The starting design was a 122-residue nanobody modeled against a fatty acid-binding protein. It sat on a largely helical patch, which it reached with all three complementarity-determining regions (CDRs) and part of its framework. All structures and binding outcomes here were computed from models of the complex, not measured.

Target sequence: MSLKVDGFTSSIIFDVIRDGLNDPSQAKQKAESIKKANAIIVFNLKNKAGKTESWYLDLKNDGDVGKGNKSPKGDADIQLTLSDDHFQQLVEGKANAQRLFMTGKLKVKGNVMKAAAIEGILKNAQNNL

Starting nanobody: DVQLVESGGGLVQPGGSLRLSCAASGFTSSILAMGWFRQAPGKEREFIGAIWSGGSNPWYAYSEKGRFTISRDNSKNTLYLQMNSLRPEDTAVYYCAARARGGDGSETTLYWGQGTLVTVSS

This is the structural model for those sequences.
Amino acid sequence: MSLKVDGFTSSIIFDVIRDGLNDPSQAKQKAESIKKANAIIVFNLKNKAGKTESWYLDLKNDGDVGKGNKSPKGDADIQLTLSDDHFQQLVEGKANAQRLFMTGKLKVKGNVMKAAAIEGILKNAQNNL
Amino acid sequence: DVQLVESGGGLVQPGGSLRLSCAASGFTSSILAMGWFRQAPGKEREFIGAIWSGGSNPWYAYSEKGRFTISRDNSKNTLYLQMNSLRPEDTAVYYCAARARGGDGSETTLYWGQGTLVTVSS
């Protein structure tokens, strides 16, 4: 049951995040991520064909990631909207959320302060690829 | 009524330092992030770095470590750029920018200052 969506090259990272959240050996890291973020985050990605898809990352409750524009346990506290290409760059460490936000490539609805926490989560997931 | 006013530019010798300031006023909604850009003659505007409102750790676009430092005085809505070890290639108009929510808070708007000229003469 993959979270990857055809046409969204970056979307494989959500499977990696899910694997990390479900790994008992990473339970302490999971708990710290929940404490640090304390938010339900929705990623709205737009691909080159103009199609939009959404994933949620619930780091407010028990740690969960899935397809959709809300968590089973609540609505998004923050929504991040960016292209699939820019999300891929963010995942790869070739871009930064502050840069993407200031240049208009990343749109943030909700608590902007939590955007910085996302980079740590993505960097950890990248290291497991 | 929304204003970003840069100050502190001027003529400086190579190896010198300047501290730029940007005062933000007239914002009716929250400023979410502030940052610095520069534009050298004949070149496109270049992102230098930014800091989230309420955040403590700025991010910098270019690879030169330690020459430029961004800071913000949260109590005064003032953004700073400390520039050290200046080089002739740092000659540019330096722009302050702020990303803030628009009227009903649904989308953000990027606001620009008028710019302050920094000339590093060799």

Residues are numbered sequentially along each chain, not by an antibody scheme. The binder's Leu32, Ala33, Trp52 and Thr108 gathered around target Phe101, while its Phe47 and Ala50 lay against target Met102. Binder Arg99 hydrogen-bonded to the backbone of both of those target residues, and binder Trp59 covered the target's more polar Asn96, Gln98 and Arg99. Each change was made in the binder, on the running best.

## Variant 1: Positions 105 and 108

Gly105→Ser/Thr108→Ser, both in CDR3, was predicted to bind more tightly than the start. Ser108 kept the threonine's contact with target Phe101, while Ser105 grazed target Val108 and Lys109, where glycine had lacked a steady partner. The neighboring binder Ser106 also settled against target Lys109. The loop may have fitted better along this strand, though neither change was tested alone. Both were carried forward.

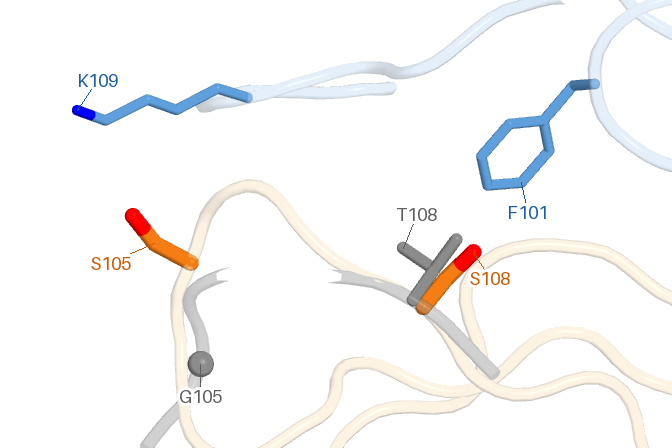
Gly105→Ser/Thr108→Ser beside target Phe101 and Lys109, with old side chains gray, new ones orange and target residues blue. Here and below, any dashes link polar atoms that lie close in one sampled model; the discussion ignores those that don't recur across predictions.

## Variant 2: Position 32

Leu32→Thr in CDR1 was strongly disfavored by the calculation. Leucine had rested against target Phe101 and Val112, whereas the threonine variant could not be placed reliably. A shorter, more polar side chain probably covered these hydrophobic residues poorly.

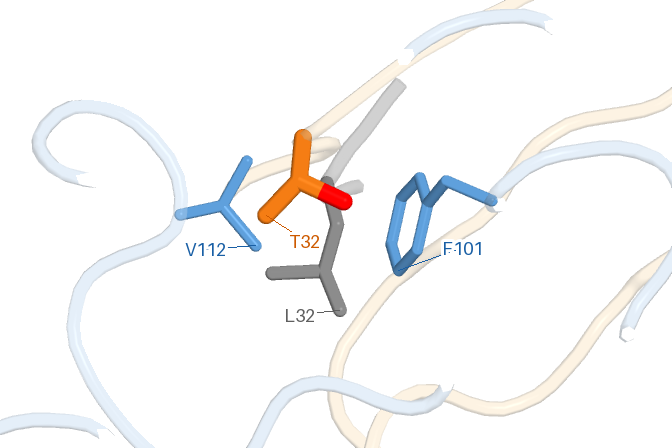
Leu32→Thr with target Phe101 and Val112.

## Variant 3: Positions 54 and 108

Gly54→Glu/Ser108→Tyr underperformed the running best in silico. In CDR2, Glu54 leaned on target Met113, which glycine had only brushed, and in CDR3 Tyr108 remained on target Phe101. Binder Trp52 traded target Ala115 for Met113, and hydrogen bonds were lost from binder Trp59 to target Gln98 and from binder Arg99 to target Met102. The added bulk may have shifted the interface, but either change could have been responsible.

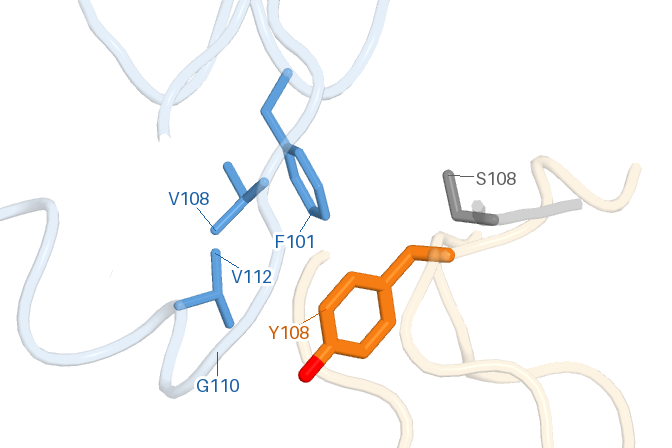
Ser108→Tyr among target Phe101, Val108, Gly110 and Val112.

## Variant 4: Position 50

With Ala50→His in CDR2, the nanobody was predicted to bind much more weakly. Alanine's methyl group had met target Met102, and histidine gave no dependable model of the complex. Its polar ring was probably too large for the space beside the methionine.

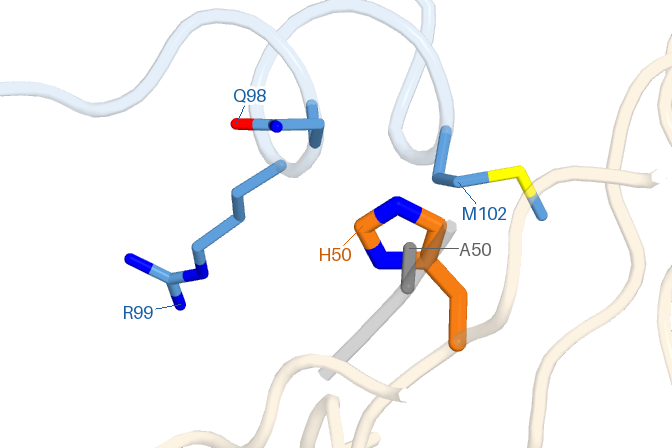
Ala50→His near target Gln98, Arg99 and Met102.

## Variant 5: Position 105

Ser105→Thr left predicted binding about the same. The CDR3 serine had skimmed target Val108 and Lys109, and threonine skimmed only the lysine. An extra methyl group apparently offered little at so marginal a contact, and serine stayed.

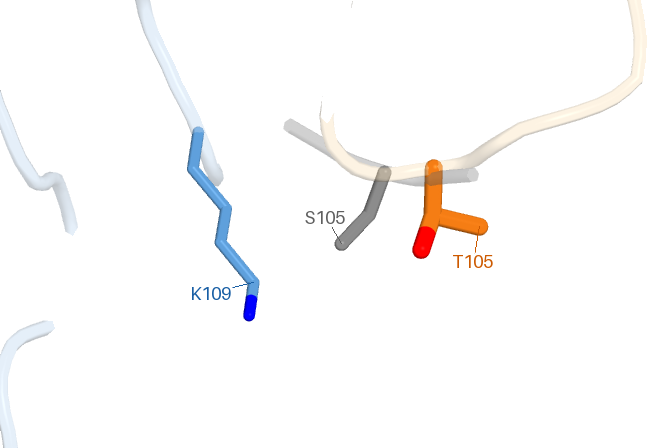
Ser105→Thr next to target Lys109.

## Variant 6: Position 99

Arg99→Leu in CDR3 was computed to be highly unfavorable. The arginine had both lain against target Phe101 and Met102 and hydrogen-bonded to their backbone. No trustworthy pose emerged with leucine. Its side chain is hydrophobic but cannot donate hydrogen bonds, which suggests that arginine's reach and polar tip mattered here.

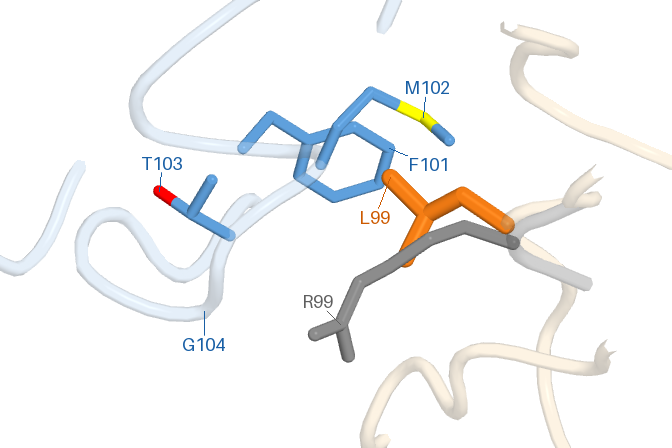
Arg99→Leu, laid onto the earlier design's pose, with target Phe101, Met102, Thr103 and Gly104.

## Variant 7: Position 50

Ala50→Val performed on a par with the running best in silico and was not kept. Valine retained target Met102 and also reached Gln98. Binder Trp52 and Arg101 gained hydrogen bonds to target Gln98 and Val108, respectively. However, binder Phe37 lost target Thr103, Trp52 lost target Ala115, and Trp59 lost its bond to target Gln98. The site seemed to accept a modest nonpolar enlargement, with gains and losses canceling.

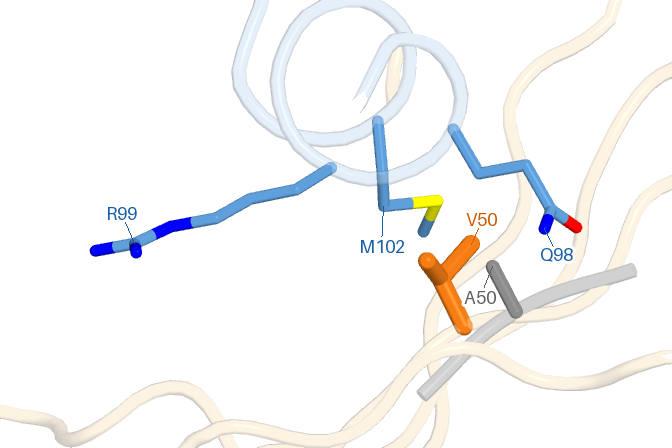
Ala50→Val beside target Gln98, Arg99 and Met102.

## Variant 8: Position 106

The calculation neither favored nor disfavored Ser106→Thr. Both CDR3 side chains rested on target Lys109, as might be expected of two small hydroxyl-bearing residues. A new backbone hydrogen bond from binder Ile51 to target Gln98 brought no evident benefit, and serine remained.

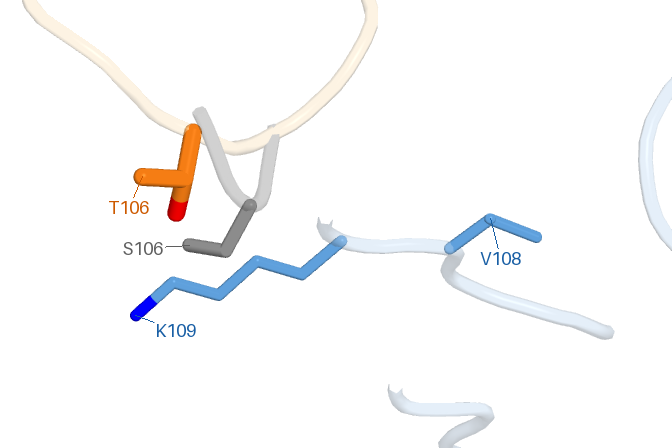
Ser106→Thr with target Val108 and Lys109.

## Variant 9: Positions 52 and 101

Trp52→Phe/Arg101→Pro was predicted to bind far more weakly. In CDR2, Trp52 had spanned target Ala97, Gln98, Phe101, Val112 and Ala115, while in CDR3 Arg101 had hydrogen-bonded to the backbone of target Gly110. The variant's placement was too uncertain to describe new contacts. A smaller ring, a loop constrained by proline, or both could explain the result.

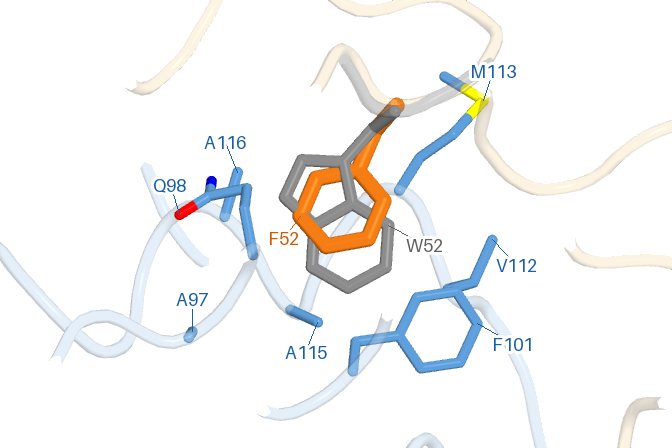
Trp52→Phe from the paired change, with target residues including Gln98, Phe101 and Val112.

## Variant 10: Position 52

On its own, Trp52→Phe was computed to be unfavorable. Phenylalanine kept target Gln98, Phe101 and Val112 and picked up Met113, but no longer reached Ala97 or Ala115. Binder Arg101 also lost its bond to target Gly110. The smaller ring probably filled this site less completely. Since the paired change had fared worse still, proline likely added a penalty there.

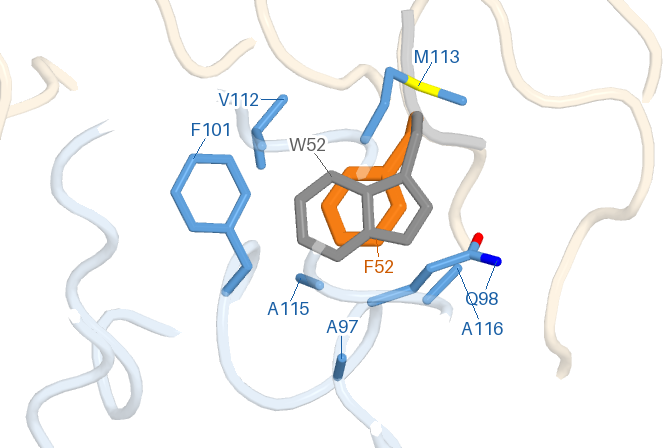
Trp52→Phe among target Ala97, Gln98, Phe101, Val112, Met113, Ala115 and Ala116.

## Variant 11: Positions 102 and 106

Gly102→Leu/Ser106→Thr, both in CDR3, was disfavored by the calculation. Binder position 102 had no persistent target contact before or after, and position 106 stayed on target Lys109, so the contacts did not explain the outcome. Because Ser106→Thr alone had been neutral, leucine was the likelier cause, perhaps because the loop needed glycine's flexibility.

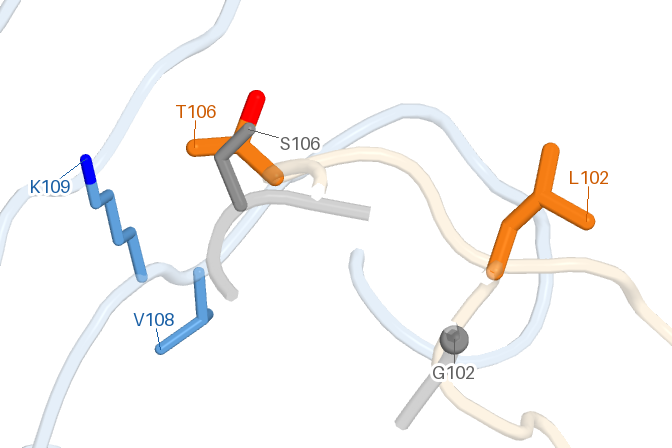
Gly102→Leu/Ser106→Thr with target Val108 and Lys109.

## Variant 12: Position 52

Trp52→Tyr underperformed by a wide margin in silico. Tryptophan's broad contact, running from target Ala97 to Ala115, gave way to a complex that could not be modeled with confidence. Like phenylalanine, tyrosine offers less ring surface, and its hydroxyl may have been a further liability in this mostly nonpolar site.

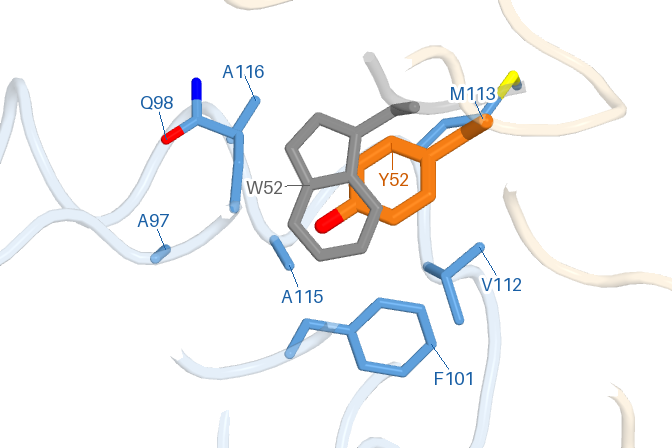
Trp52→Tyr with target residues including Ala97, Phe101, Val112 and Ala115.

## Variant 13: Position 110

Much weaker binding was predicted for Leu110→Trp, near the end of CDR3. Leucine had made only glancing contact with target Met102, and the tryptophan variant found no convincing pose. A light contact need not mean spare room: the large ring may have crowded the target or the binder's own loop.

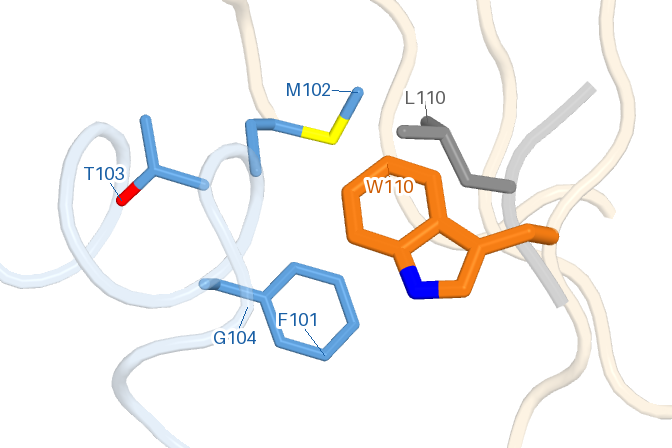
Leu110→Trp near target Phe101, Met102, Thr103 and Gly104.

## Variant 14: Position 101

Arg101→Ser was computed to be roughly neutral and was not adopted. Serine gave up the hydrogen bond to the backbone of target Gly110 and found no stable partner, while binder Trp52 gained contact with target Ala116. This CDR3 arginine therefore looked dispensable, unlike binder Arg99.

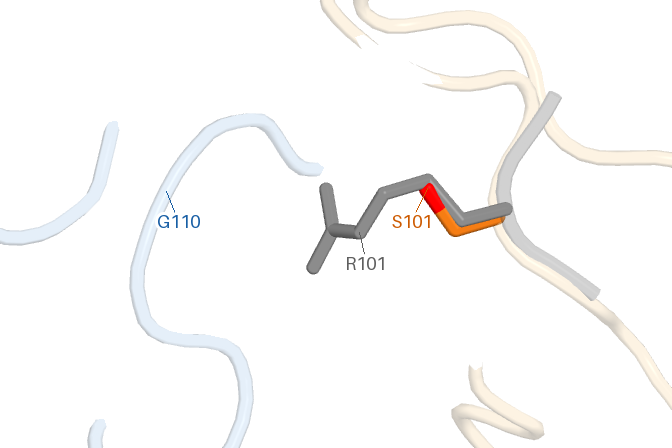
Arg101→Ser beside target Gly110.

## Variant 15: Position 32

Leu32→Met outperformed the running best in silico. Methionine preserved the CDR1 contacts with target Phe101 and Val112 and extended to Val108, while binder Ile51 gained a backbone hydrogen bond to target Gln98. A longer, flexible nonpolar chain probably covered the hydrophobic patch more fully, consistent with threonine's poor showing. Met32 joined the running best.

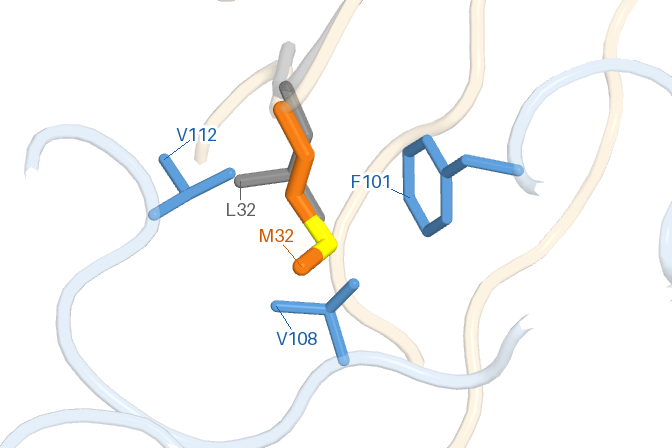
Leu32→Met with target Phe101, Val108 and Val112.

## Variant 16: Position 51

Ile51→Met in CDR2 made little difference to predicted binding. Isoleucine had formed a backbone hydrogen bond to target Gln98, a residue that methionine merely brushed. Neither side chain appeared to contribute much to the interface, and isoleucine was retained.

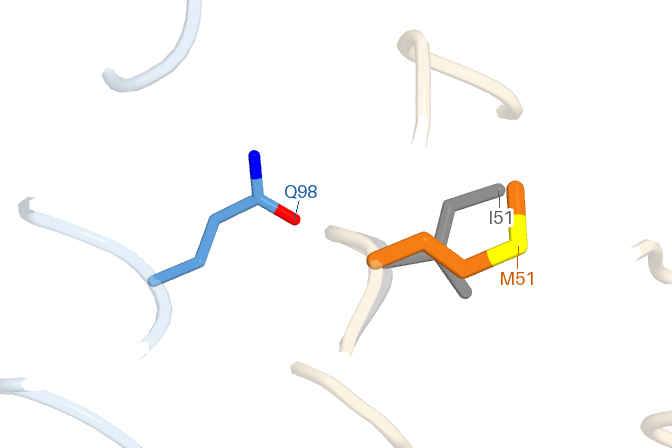
Ile51→Met next to target Gln98.

## Variant 17: Position 59

Trp59→Ser in CDR2 was favored by the calculation. Tryptophan had lain across target Asn96, Gln98 and Arg99; serine touched only the first two but hydrogen-bonded to both. Binder Ala50 gained target Gln98, Trp52 gained target Ala116, and framework Tyr62 bonded to the backbone of target Gly93. Binder Ile51 lost its hydrogen bond, and Glu107 its packing against target Lys107. A small hydroxyl-bearing residue seemed to suit the target's two amides and may have let its neighbors approach more closely. The change was kept.

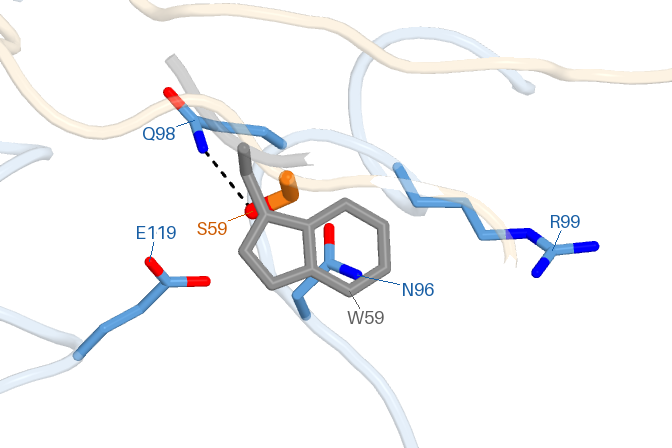
Trp59→Ser among target Asn96, Gln98, Arg99 and Glu119.

## The resulting design

The overall best carried Leu32→Met/Trp59→Ser/Gly105→Ser/Thr108→Ser and was predicted to bind far more tightly than the start. Its interface, modeled with moderate confidence, also included a salt bridge between binder Glu107 and target Lys107.

Final nanobody: DVQLVESGGGLVQPGGSLRLSCAASGFTSSIMAMGWFRQAPGKEREFIGAIWSGGSNPSYAYSEKGRFTISRDNSKNTLYLQMNSLRPEDTAVYYCAARARGGDSSESTLYWGQGTLVTVSS

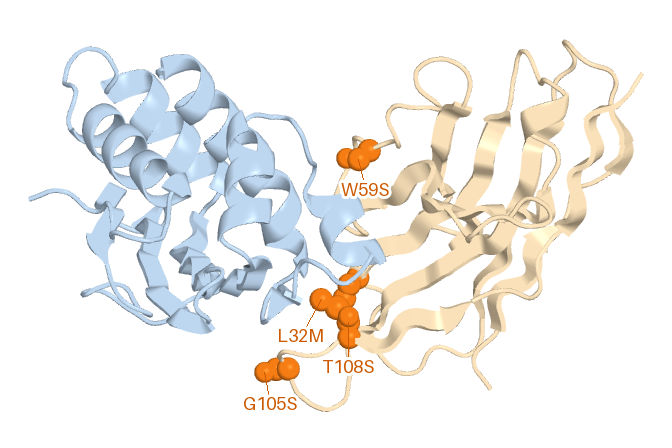
The whole final complex, with the target pale blue, the binder pale orange and side chains that differ from the start as orange spheres.

The predictions favored a binder that covered the target's Phe101, Val108 and Val112 with well-fitted hydrophobic side chains: methionine at binder position 32 and tryptophan at 52. Around target Met102, they favored arginine at binder position 99 for backbone hydrogen bonds, and a small nonpolar residue, alanine or valine, at 50. Opposite target Asn96 and Gln98, serine at binder position 59 was preferred to a large aromatic ring. The binder's serines at 105 and 108 were supported only as a pair.

The binder changes to avoid, on these predictions, were a smaller ring at 52, a short polar residue at 32, loss of arginine's polar tip at 99, and bulky rings at 50 or 110. Less direct evidence also weighed against proline at 101, leucine at 102, and glutamate at 54 combined with tyrosine at 108.